Designing an antibody Fv against a HigA family antidote

This site asks a binder to cover nonpolar side chains while accommodating charges of both signs around them. It lies on an addiction module antidote of the HigA family from Pseudomonadota, and spans a basic N-terminal loop, a glutamate-rich helix and a later helical stretch bearing aromatic and aliphatic residues.

Target sequence: MRNTKRRPVTVGEMLVTEFLEPMNIEISELAEAMGVHRNTLSRIAHDKGTLTAPMAIKLAAALGNTPEFWLNIQHAVELWDVRHRAYEQEAKNVRRVKPHELPLKQA

Starting Fv: VH: QVQLVQSGAEVKKPGASVKVSCKASGYTFTKRAINWMRQAPGQGLEWMGWIDPKDGDTTYADKFQGRVTFTLDTSISTAYMELSRLRSDDTAVYYCARVLSKENPGISTKWGQGTLVTVSS VL: DVVMTQSPLSLPVTLGQPASISCRSSQSLLDDAGFNWLHWYLQKPGQSPQLLIYLVSYRMWGVPDRFSGSGSGTDFTLKISRVEAEDVGVYYCMQSLSEPPTFGQGTKLEIK

Predicted complex (target, then binder):
């Protein structure tokens, strides 16, 4: 049963389901409008690559929305993944640092 | 353009069955699950379950388990909902809707136009 | 089942004024990753429902920034900073943490 996993929507899913399909445009057409290689955009659309801030700016300009829209979607998925899939392994060998002197009063 | 087009309104007697169709277009039918909801007159929305067109996997809300069946015809990109042993309190508008994310099937963004099913003697 | 309770059920508002809709759940909607699985839909007159906001505060594209969502755990709020005529309809909160997904009763927003 897939419905026991509540992973947030990905950048690729949002791009395809709410933009490309309703607008009836292809990845190649969007990539040309953005001035980027088709492969770069295809990887984002298939959740095979990270959306960088420069890429988010180009994507937002081409689609008429904001870079924050796309980056927030990606951030939600990345945070969810860290907490559910890899967090325990990522923290397993991390050493906690401690102050050498009196506790800091202010940051 | 993404569309979900449902079959027309139906009038049924108590004890009968109804089968509502939901034809999808404008996207790859097997890539997103279909939710089924209903809305009784003047009432809120109620989730009935969902079906994954990729493999036909289904989940039914407990309230409808044993009375509802979801089926597919992938050759025509169509989902079906059949509700049996109808009662007067099954009178509602029935909706199909496509999920936003395959790993998050409870959230839908594209809804059919609704199908009114009236159950009366 | 998780019970979703909305208030008010009827919300007449003067154009240009703010509106606020409350949604309470009978169980926490917070998952162990810190996300609340609470969403807002709008059903405009004669239309099917449309998703406005998912995961409390993430607006779908095309939804004006005068709509905002907040809350955590069992208490959630949808706010409209300045109501416009196109905002008329029934607003539903919906949870998708626990099966079955469940909707609130709806809040009918009208221009008075």
């Amino acid at each position: 049963m897939r419905n026991t996993k509540r992973r947030p929507v990905t950048v690729g899913e949002m791009l395809v389901t709410e933009f490309l399909e309703p607008m009836n445009i292809e990845i190649s057409e969007l990539a040309e409008a953005m001035g980027v290689h088709r492969n770069t955009l295809s990887r984002i659309a298939h959740d095979k690559g990270t959306l960088t801030a420069p890429m988010a700016i180009k994507l937002a300009a081409a689609l008429g929305n904001t870079p924050e829209f796309w980056l927030n979607i990606q951030h939600a998925v990345e945070l969810w993944d860290v907490r559910h899939r890899a967090y325990e392994q990522e923290a397993k060998n991390v050493r906690r640092v401690k102050p050498h002197e009196l506790p800091l009063k202010q940051a | 353009q993404v569309q979900l087009v449902q079959s027309g309104a139906e009038v049924k007697k108590p004890g009968a069955s109804v089968k509502v169709s939901c034809k999808a277009s404008g996207y790859t039918f097997t890539k997103r699950a279909i939710n089924w909801m209903r809305q009784a007159p003047g009432q809120g929305l109620e989730w009935m379950g969902w079906i994954d067109p990729k493999d036909g996997d289904t989940t039914y809300a407990d309230k409808f388990q044993g009375r509802v069946t979801f089926t597919l015809d992938t050759s025509i990109s169509t989902a079906y909902m059949e509700l049996s042993r109808l009662r007067s309190d099954d009178t509602a508008v029935y909706y199909c809707a496509r999920v936003l994310s395959k790993e998050n099937p409870g959230i839908s963004t594209k809804w059919g136009q609704g199908t009114l099913v009236t159950v009366s003697s | 089942d998780v019970v979703m309770t909305q208030s008010p059920l009827s919300l007449p508002v003067t154009l240009g004024q703010p509106a606020s809709i409350s949604c309470r759940s009978s169980q926490s909607l917070l998952d162990d990753a810190g996300f609340n699985w609470l969403h807002w839909y709008l059903q405009k007159p004669g239309q099917s429902p449309q998703l406005l906001i998912y995961l409390v505060s993430y607006r779908m594209w095309g939804v004006p920034d005068r709509f905002s969502g907040s809350g955590s755990g069992t208490d959630f709020t949808l706010k409209i900073s300045r109501v416009e005529a196109e905002d008329v309809g029934v607003y539903y909160c919906m949870q998708s943490l626990s099966e079955p997904p469940t909707f609130g009763q709806g809040t009918k927003l009208e221009i008075k």

All structures and outcomes here are computed predictions, untested by experiment. Binder residues are marked heavy or light, and unmarked residues belong to the target. Numbering runs sequentially along each chain and follows no antibody scheme. Each step makes replacements in the parent, the best design so far.

Step 1 is light Y58->M, and with it in place the target is predicted to be engaged better than by the parent. This CDR-L2 tyrosine lies against N72 and A76, whereas methionine lies against N72 and I73. A flexible nonpolar chain may fit this helix face better than a ring. Although heavy K102 loses a backbone hydrogen bond to E13, the variant becomes the parent.

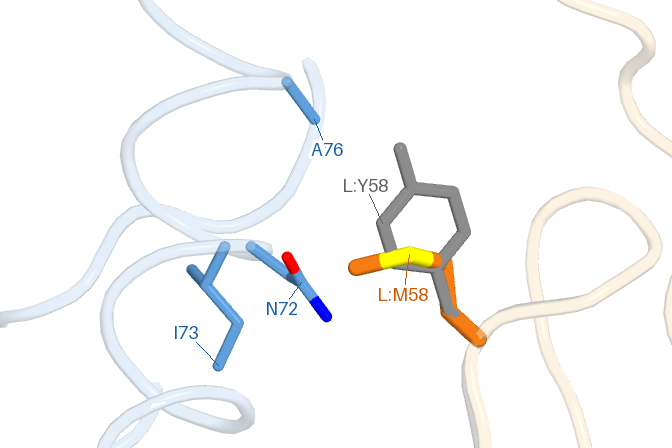
Light Y58->M beside N72, I73 and A76, with the old side chain gray, the new one orange and target residues blue. Dashes in these pictures mark polar contacts in a single prediction; the text goes by what most predictions agree on, which may be fewer bonds.

Step 2, light L55->H, looks like a setback in the prediction. The CDR-L2 leucine rests on P8, which histidine only grazes. Proline's nonpolar ring probably prefers the aliphatic partner, and new contacts with R6 from heavy P105 and light E99 do not compensate.

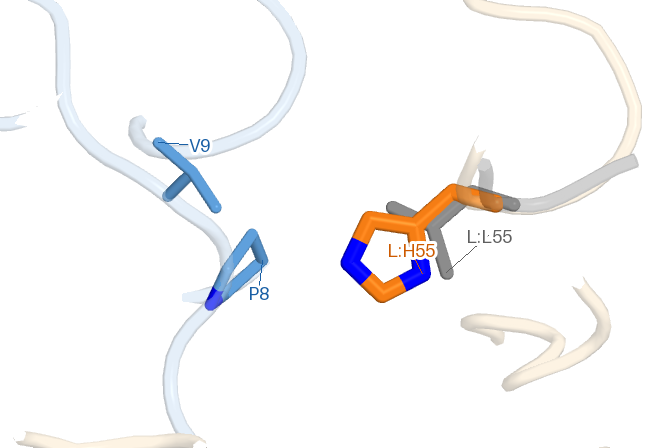
Light L55->H beside P8 and V9.

Step 3, heavy E103->D + light E99->D, is computed to enhance affinity. Both CDR3 acids shorten by one carbon. Heavy 103 stays against R7, while light 99 trades a salt bridge and backbone hydrogen bond with R2 for a salt bridge with R6. Heavy K102 regains its bond to E13, and light D31 gains one to W80. Both replacements carry forward, though neither can be credited alone.

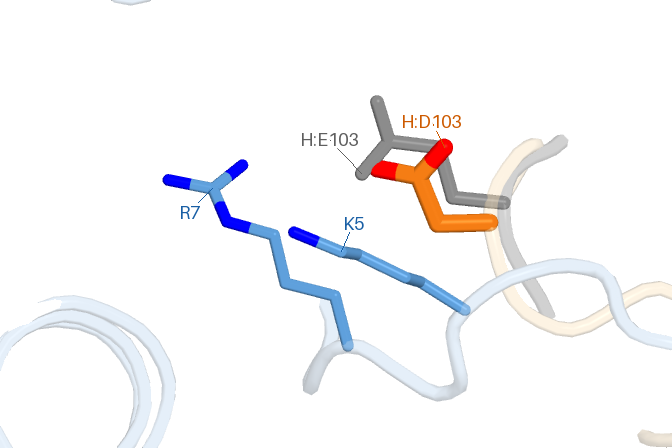
Heavy E103->D beside K5 and R7.

Think of step 4, heavy K102->E + heavy S108->A, as neutral for predicted binding. In CDR-H3, position 102 loses its backbone bond to E13, and position 108 has no lasting target contact either way. New contacts with T4, R7 and T17 may balance that loss and the loss of light D31's bond to W80. The parent stays.

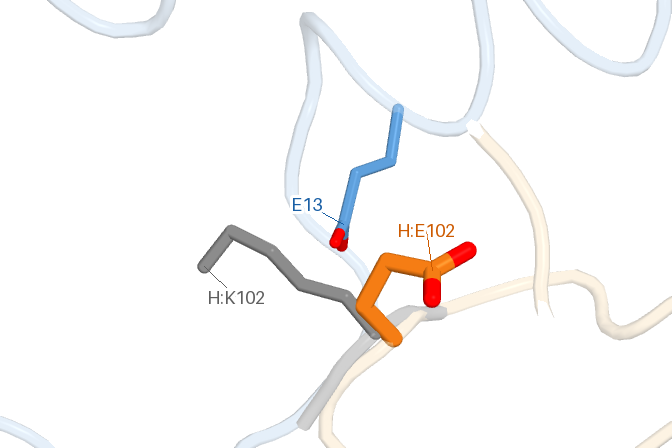
Heavy K102->E beside E13.

With heavy S101->G in place at step 5, modelled engagement is worse than with the parent. This CDR-H3 serine sits against V9 and hydrogen bonds to E13, while glycine hardly reaches either. Neighboring heavy D103 and heavy N104 also lose their packing on R7 and R6, so the serine may help shape the loop.

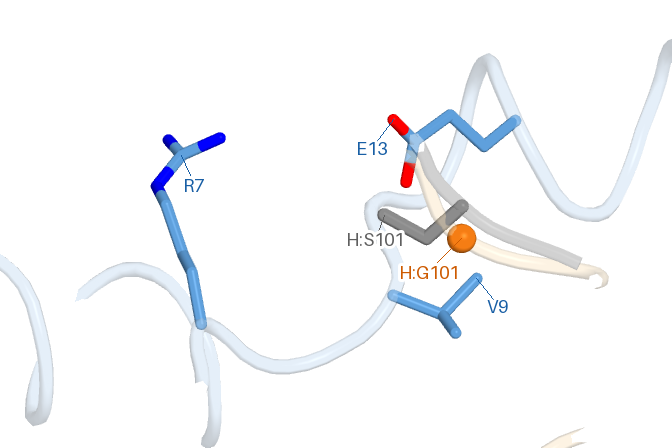
Heavy S101->G beside R7, V9 and E13.

Step 6, heavy Y27->R, looks like a wash in the prediction. The CDR-H1 tyrosine leans on E21, whereas arginine reaches the I25 backbone with a hydrogen bond and E26 with a salt bridge. These polar contacts seem worth about as much as the packing they replace, and the parent stays.

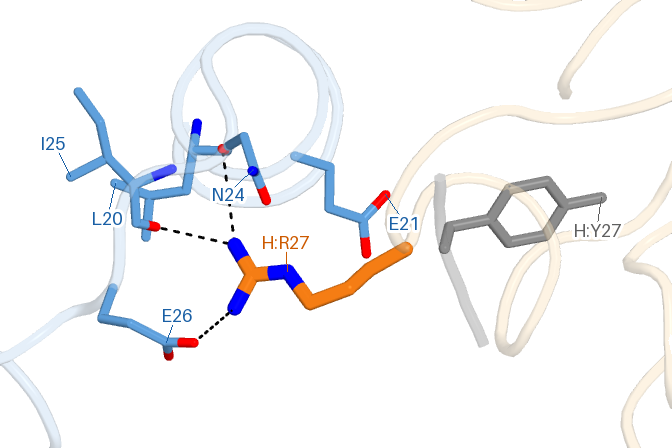
Heavy Y27->R beside L20, E21, N24, I25 and E26.

Step 7, heavy Y27->D, is predicted to reduce affinity. Where the ring touched E21, a negative charge now sits near it. Heavy R98 also loses its salt bridge to E21 and its hydrogen bond to the T17 backbone. Since arginine is tolerated here, repulsion is a likelier cause than the missing ring.

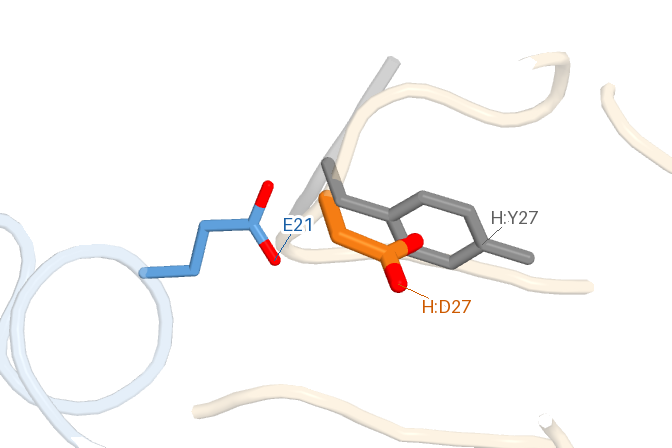
Heavy Y27->D beside E21.

Think of step 8, light W37->D, as a large downgrade to modelled binding. This framework tryptophan spreads across R6, R7 and P8, but aspartate holds no steady contact, and CDR-L1 loses contacts with W80 and R83. Although the target loop is basic, it apparently needs a broad packing surface here more than an opposite charge.

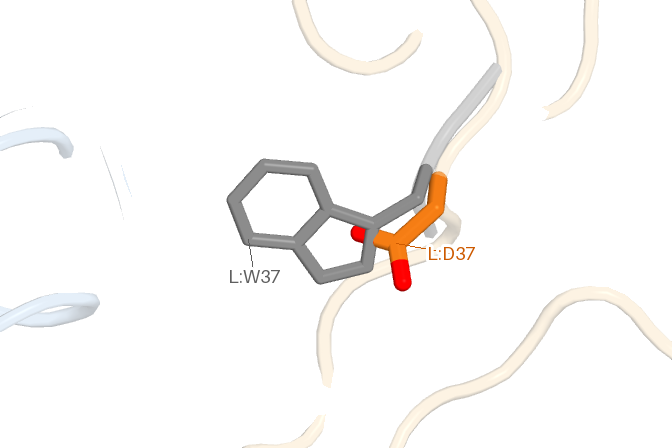
Light W37->D, with the old binder laid onto the new pose and no target residue near enough to draw.

With light W37->N + light M58->W in place at step 9, predicted engagement is far worse than with the parent. The old residues cover R6 through P8 and N72 with I73, but the variant cannot be placed reliably, so its contacts offer no explanation. Step 8 makes the loss of light W37 a plausible cause, though bulk at light 58 may contribute.

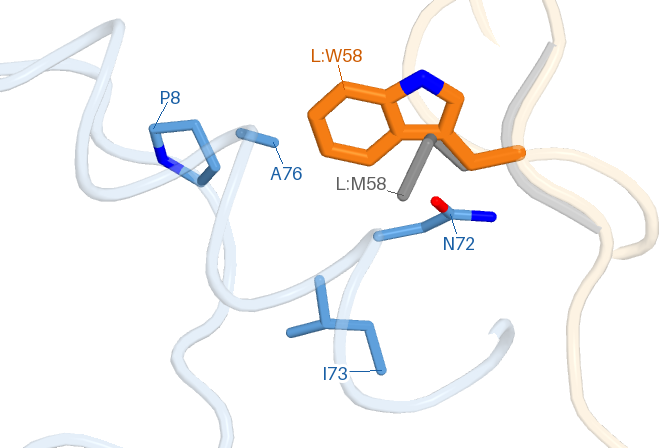
Light M58->W, with the variant laid onto the parent's pose, beside P8, N72, I73 and A76.

Step 10, heavy R98->K, looks like a move backward in the prediction. The CDR-H3 arginine links the T17 backbone and the E21 carboxylate, whereas lysine pairs with E18. Heavy V2, heavy Y27 and heavy R32 all lose E21, though heavy T28 picks it up. With the charge unchanged, arginine's reach and branched hydrogen bonding probably make the difference.

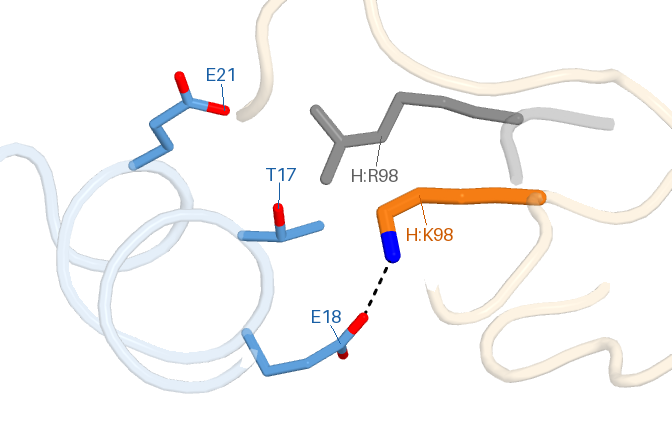
Heavy R98->K beside T17, E18 and E21.

Step 11, light Y54->E, is computed to reduce affinity sharply. The CDR-L2 tyrosine covers V9 and M14, while glutamate only brushes V9, and light M58 comes off N72. The likely cost is exchanging an aromatic cover for a charge on a nonpolar patch.

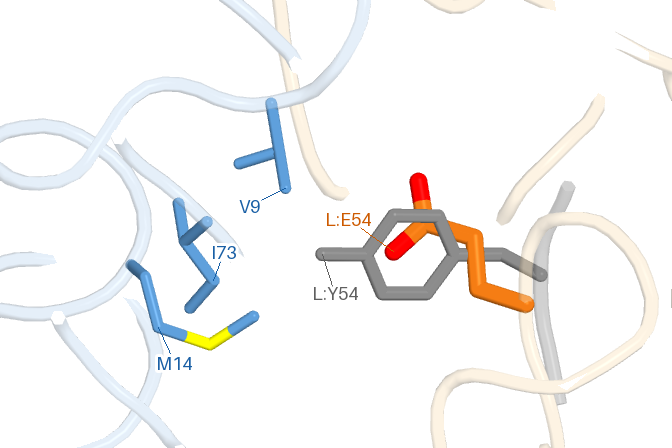
Light Y54->E beside V9, M14 and I73.

Think of step 12, heavy N104->G + light G34->E, as neutral for expected binding. In CDR-L1, glutamate lies along R83 and forms a salt bridge where glycine scarcely made contact. In CDR-H3, the new glycine gives up asparagine's packing on R6, and heavy S101 slips off V9. Gain and loss may cancel, and the parent stays.

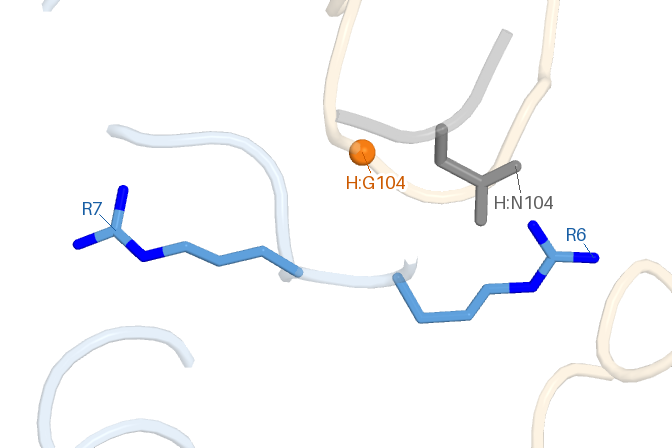
Heavy N104->G beside R6 and R7.

With heavy Y27->N + heavy R32->Q in place at step 13, the target is predicted to be engaged about as well as by the parent, which stays. Asparagine leaves E21, and glutamine gives up arginine's E21 salt bridge and most of its T17 contact. Heavy R98 loses its bond to T17, while heavy T28 settles against E21. The contacts do not explain why these losses cost so little.

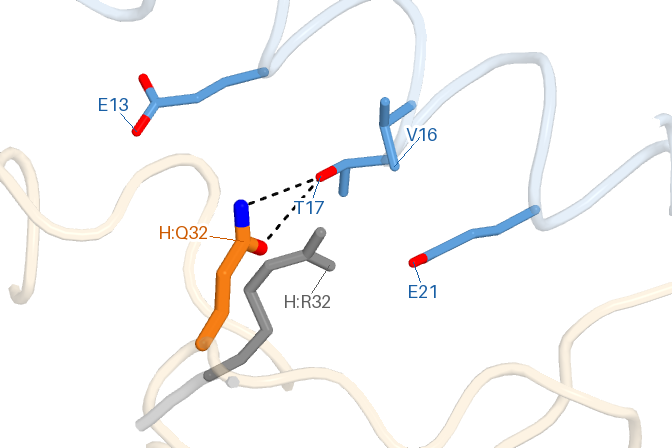
Heavy R32->Q beside E13, V16, T17 and E21.

Step 14, light M58->Y + light D99->E, looks like a decline in the prediction. Both restore starting residues. Tyrosine shifts from I73 back to A76, and glutamate drops the R6 salt bridge. This agrees with step 1, although the pair does not separate the two effects.

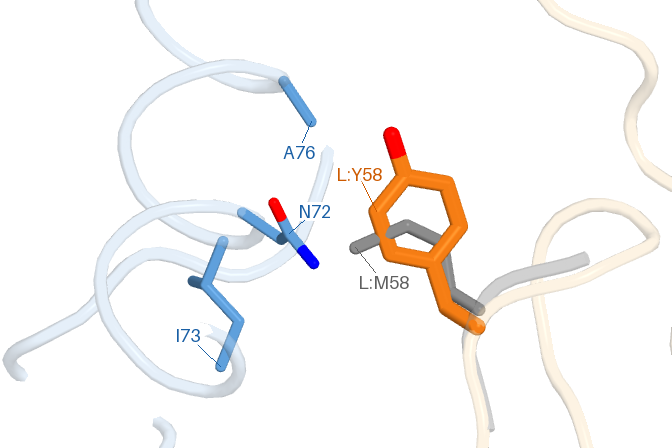
Light M58->Y beside N72, I73 and A76.

Step 15, light G34->E, is predicted to enhance affinity. Glutamate again supplies the packing and salt bridge with R83 that glycine cannot, and heavy D103 gains a backbone hydrogen bond with R7. Step 12 shares this parent, so heavy N104->G probably masks the benefit there. This variant becomes the parent.

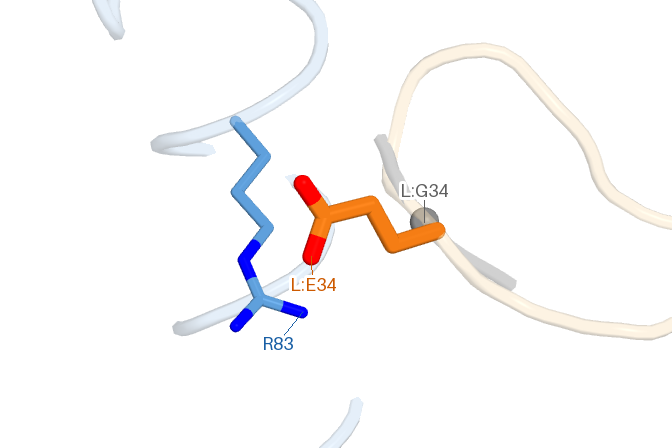
Light G34->E beside R83.

Think of step 16, light D99->E, as neutral for computed binding. The R6 salt bridge gives way to a faint contact with R2, and light S96 loses its backbone bond to R6. New packing, including light L97 on R6 and light F35 on P8, may compensate. The parent stays, and the result hints that light 58 accounts for most of the decline in step 14.

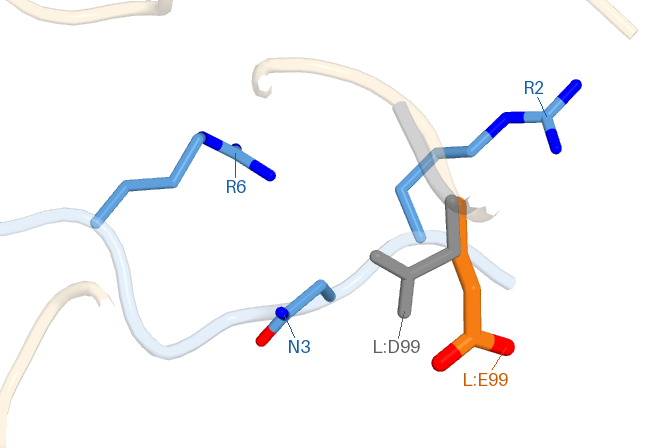
Light D99->E beside R2, N3 and R6.

The best design overall comes from step 15 and carries heavy E103->D + light G34->E + light Y58->M + light E99->D. It is predicted to bind far better than the start, with moderate confidence in the modelled interface.

Final Fv: VH: QVQLVQSGAEVKKPGASVKVSCKASGYTFTKRAINWMRQAPGQGLEWMGWIDPKDGDTTYADKFQGRVTFTLDTSISTAYMELSRLRSDDTAVYYCARVLSKDNPGISTKWGQGTLVTVSS VL: DVVMTQSPLSLPVTLGQPASISCRSSQSLLDDAEFNWLHWYLQKPGQSPQLLIYLVSMRMWGVPDRFSGSGSGTDFTLKISRVEAEDVGVYYCMQSLSDPPTFGQGTKLEIK

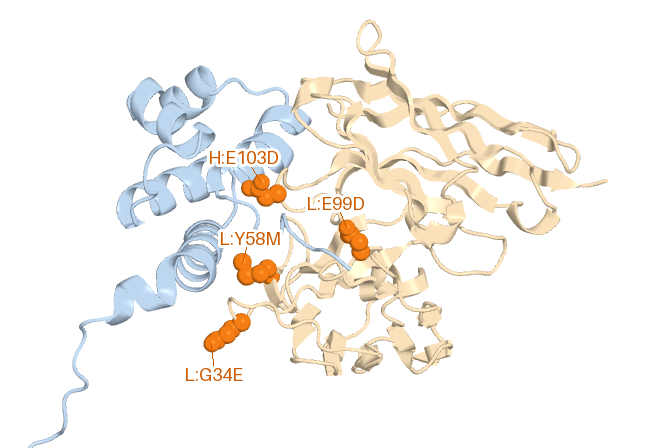
The whole final complex, with the target pale blue, the binder pale orange and side chains that differ from the start as orange spheres.

The predictions favor a binder built on light chain packing: a broad aromatic at light 37 across R6 to P8, tyrosine at light 54 over V9 and M14, leucine at light 55 on P8, and methionine at light 58 against N72 and I73. Around these they favor well-placed polar groups, namely arginine at heavy 98 for T17 and E21, serine at heavy 101 for E13, and glutamate at light 34 for R83. Aspartates at heavy 103 and light 99 help as a pair, though light 99 also accepts glutamate in the final design. Heavy 27, 32, 102 and 108 appear more tolerant. The predictions disfavor an acid at heavy 27 beside E21, acids in place of the aromatics at light 37 and 54, histidine at light 55, lysine at heavy 98, and glycine at heavy 101 or, probably, heavy 104.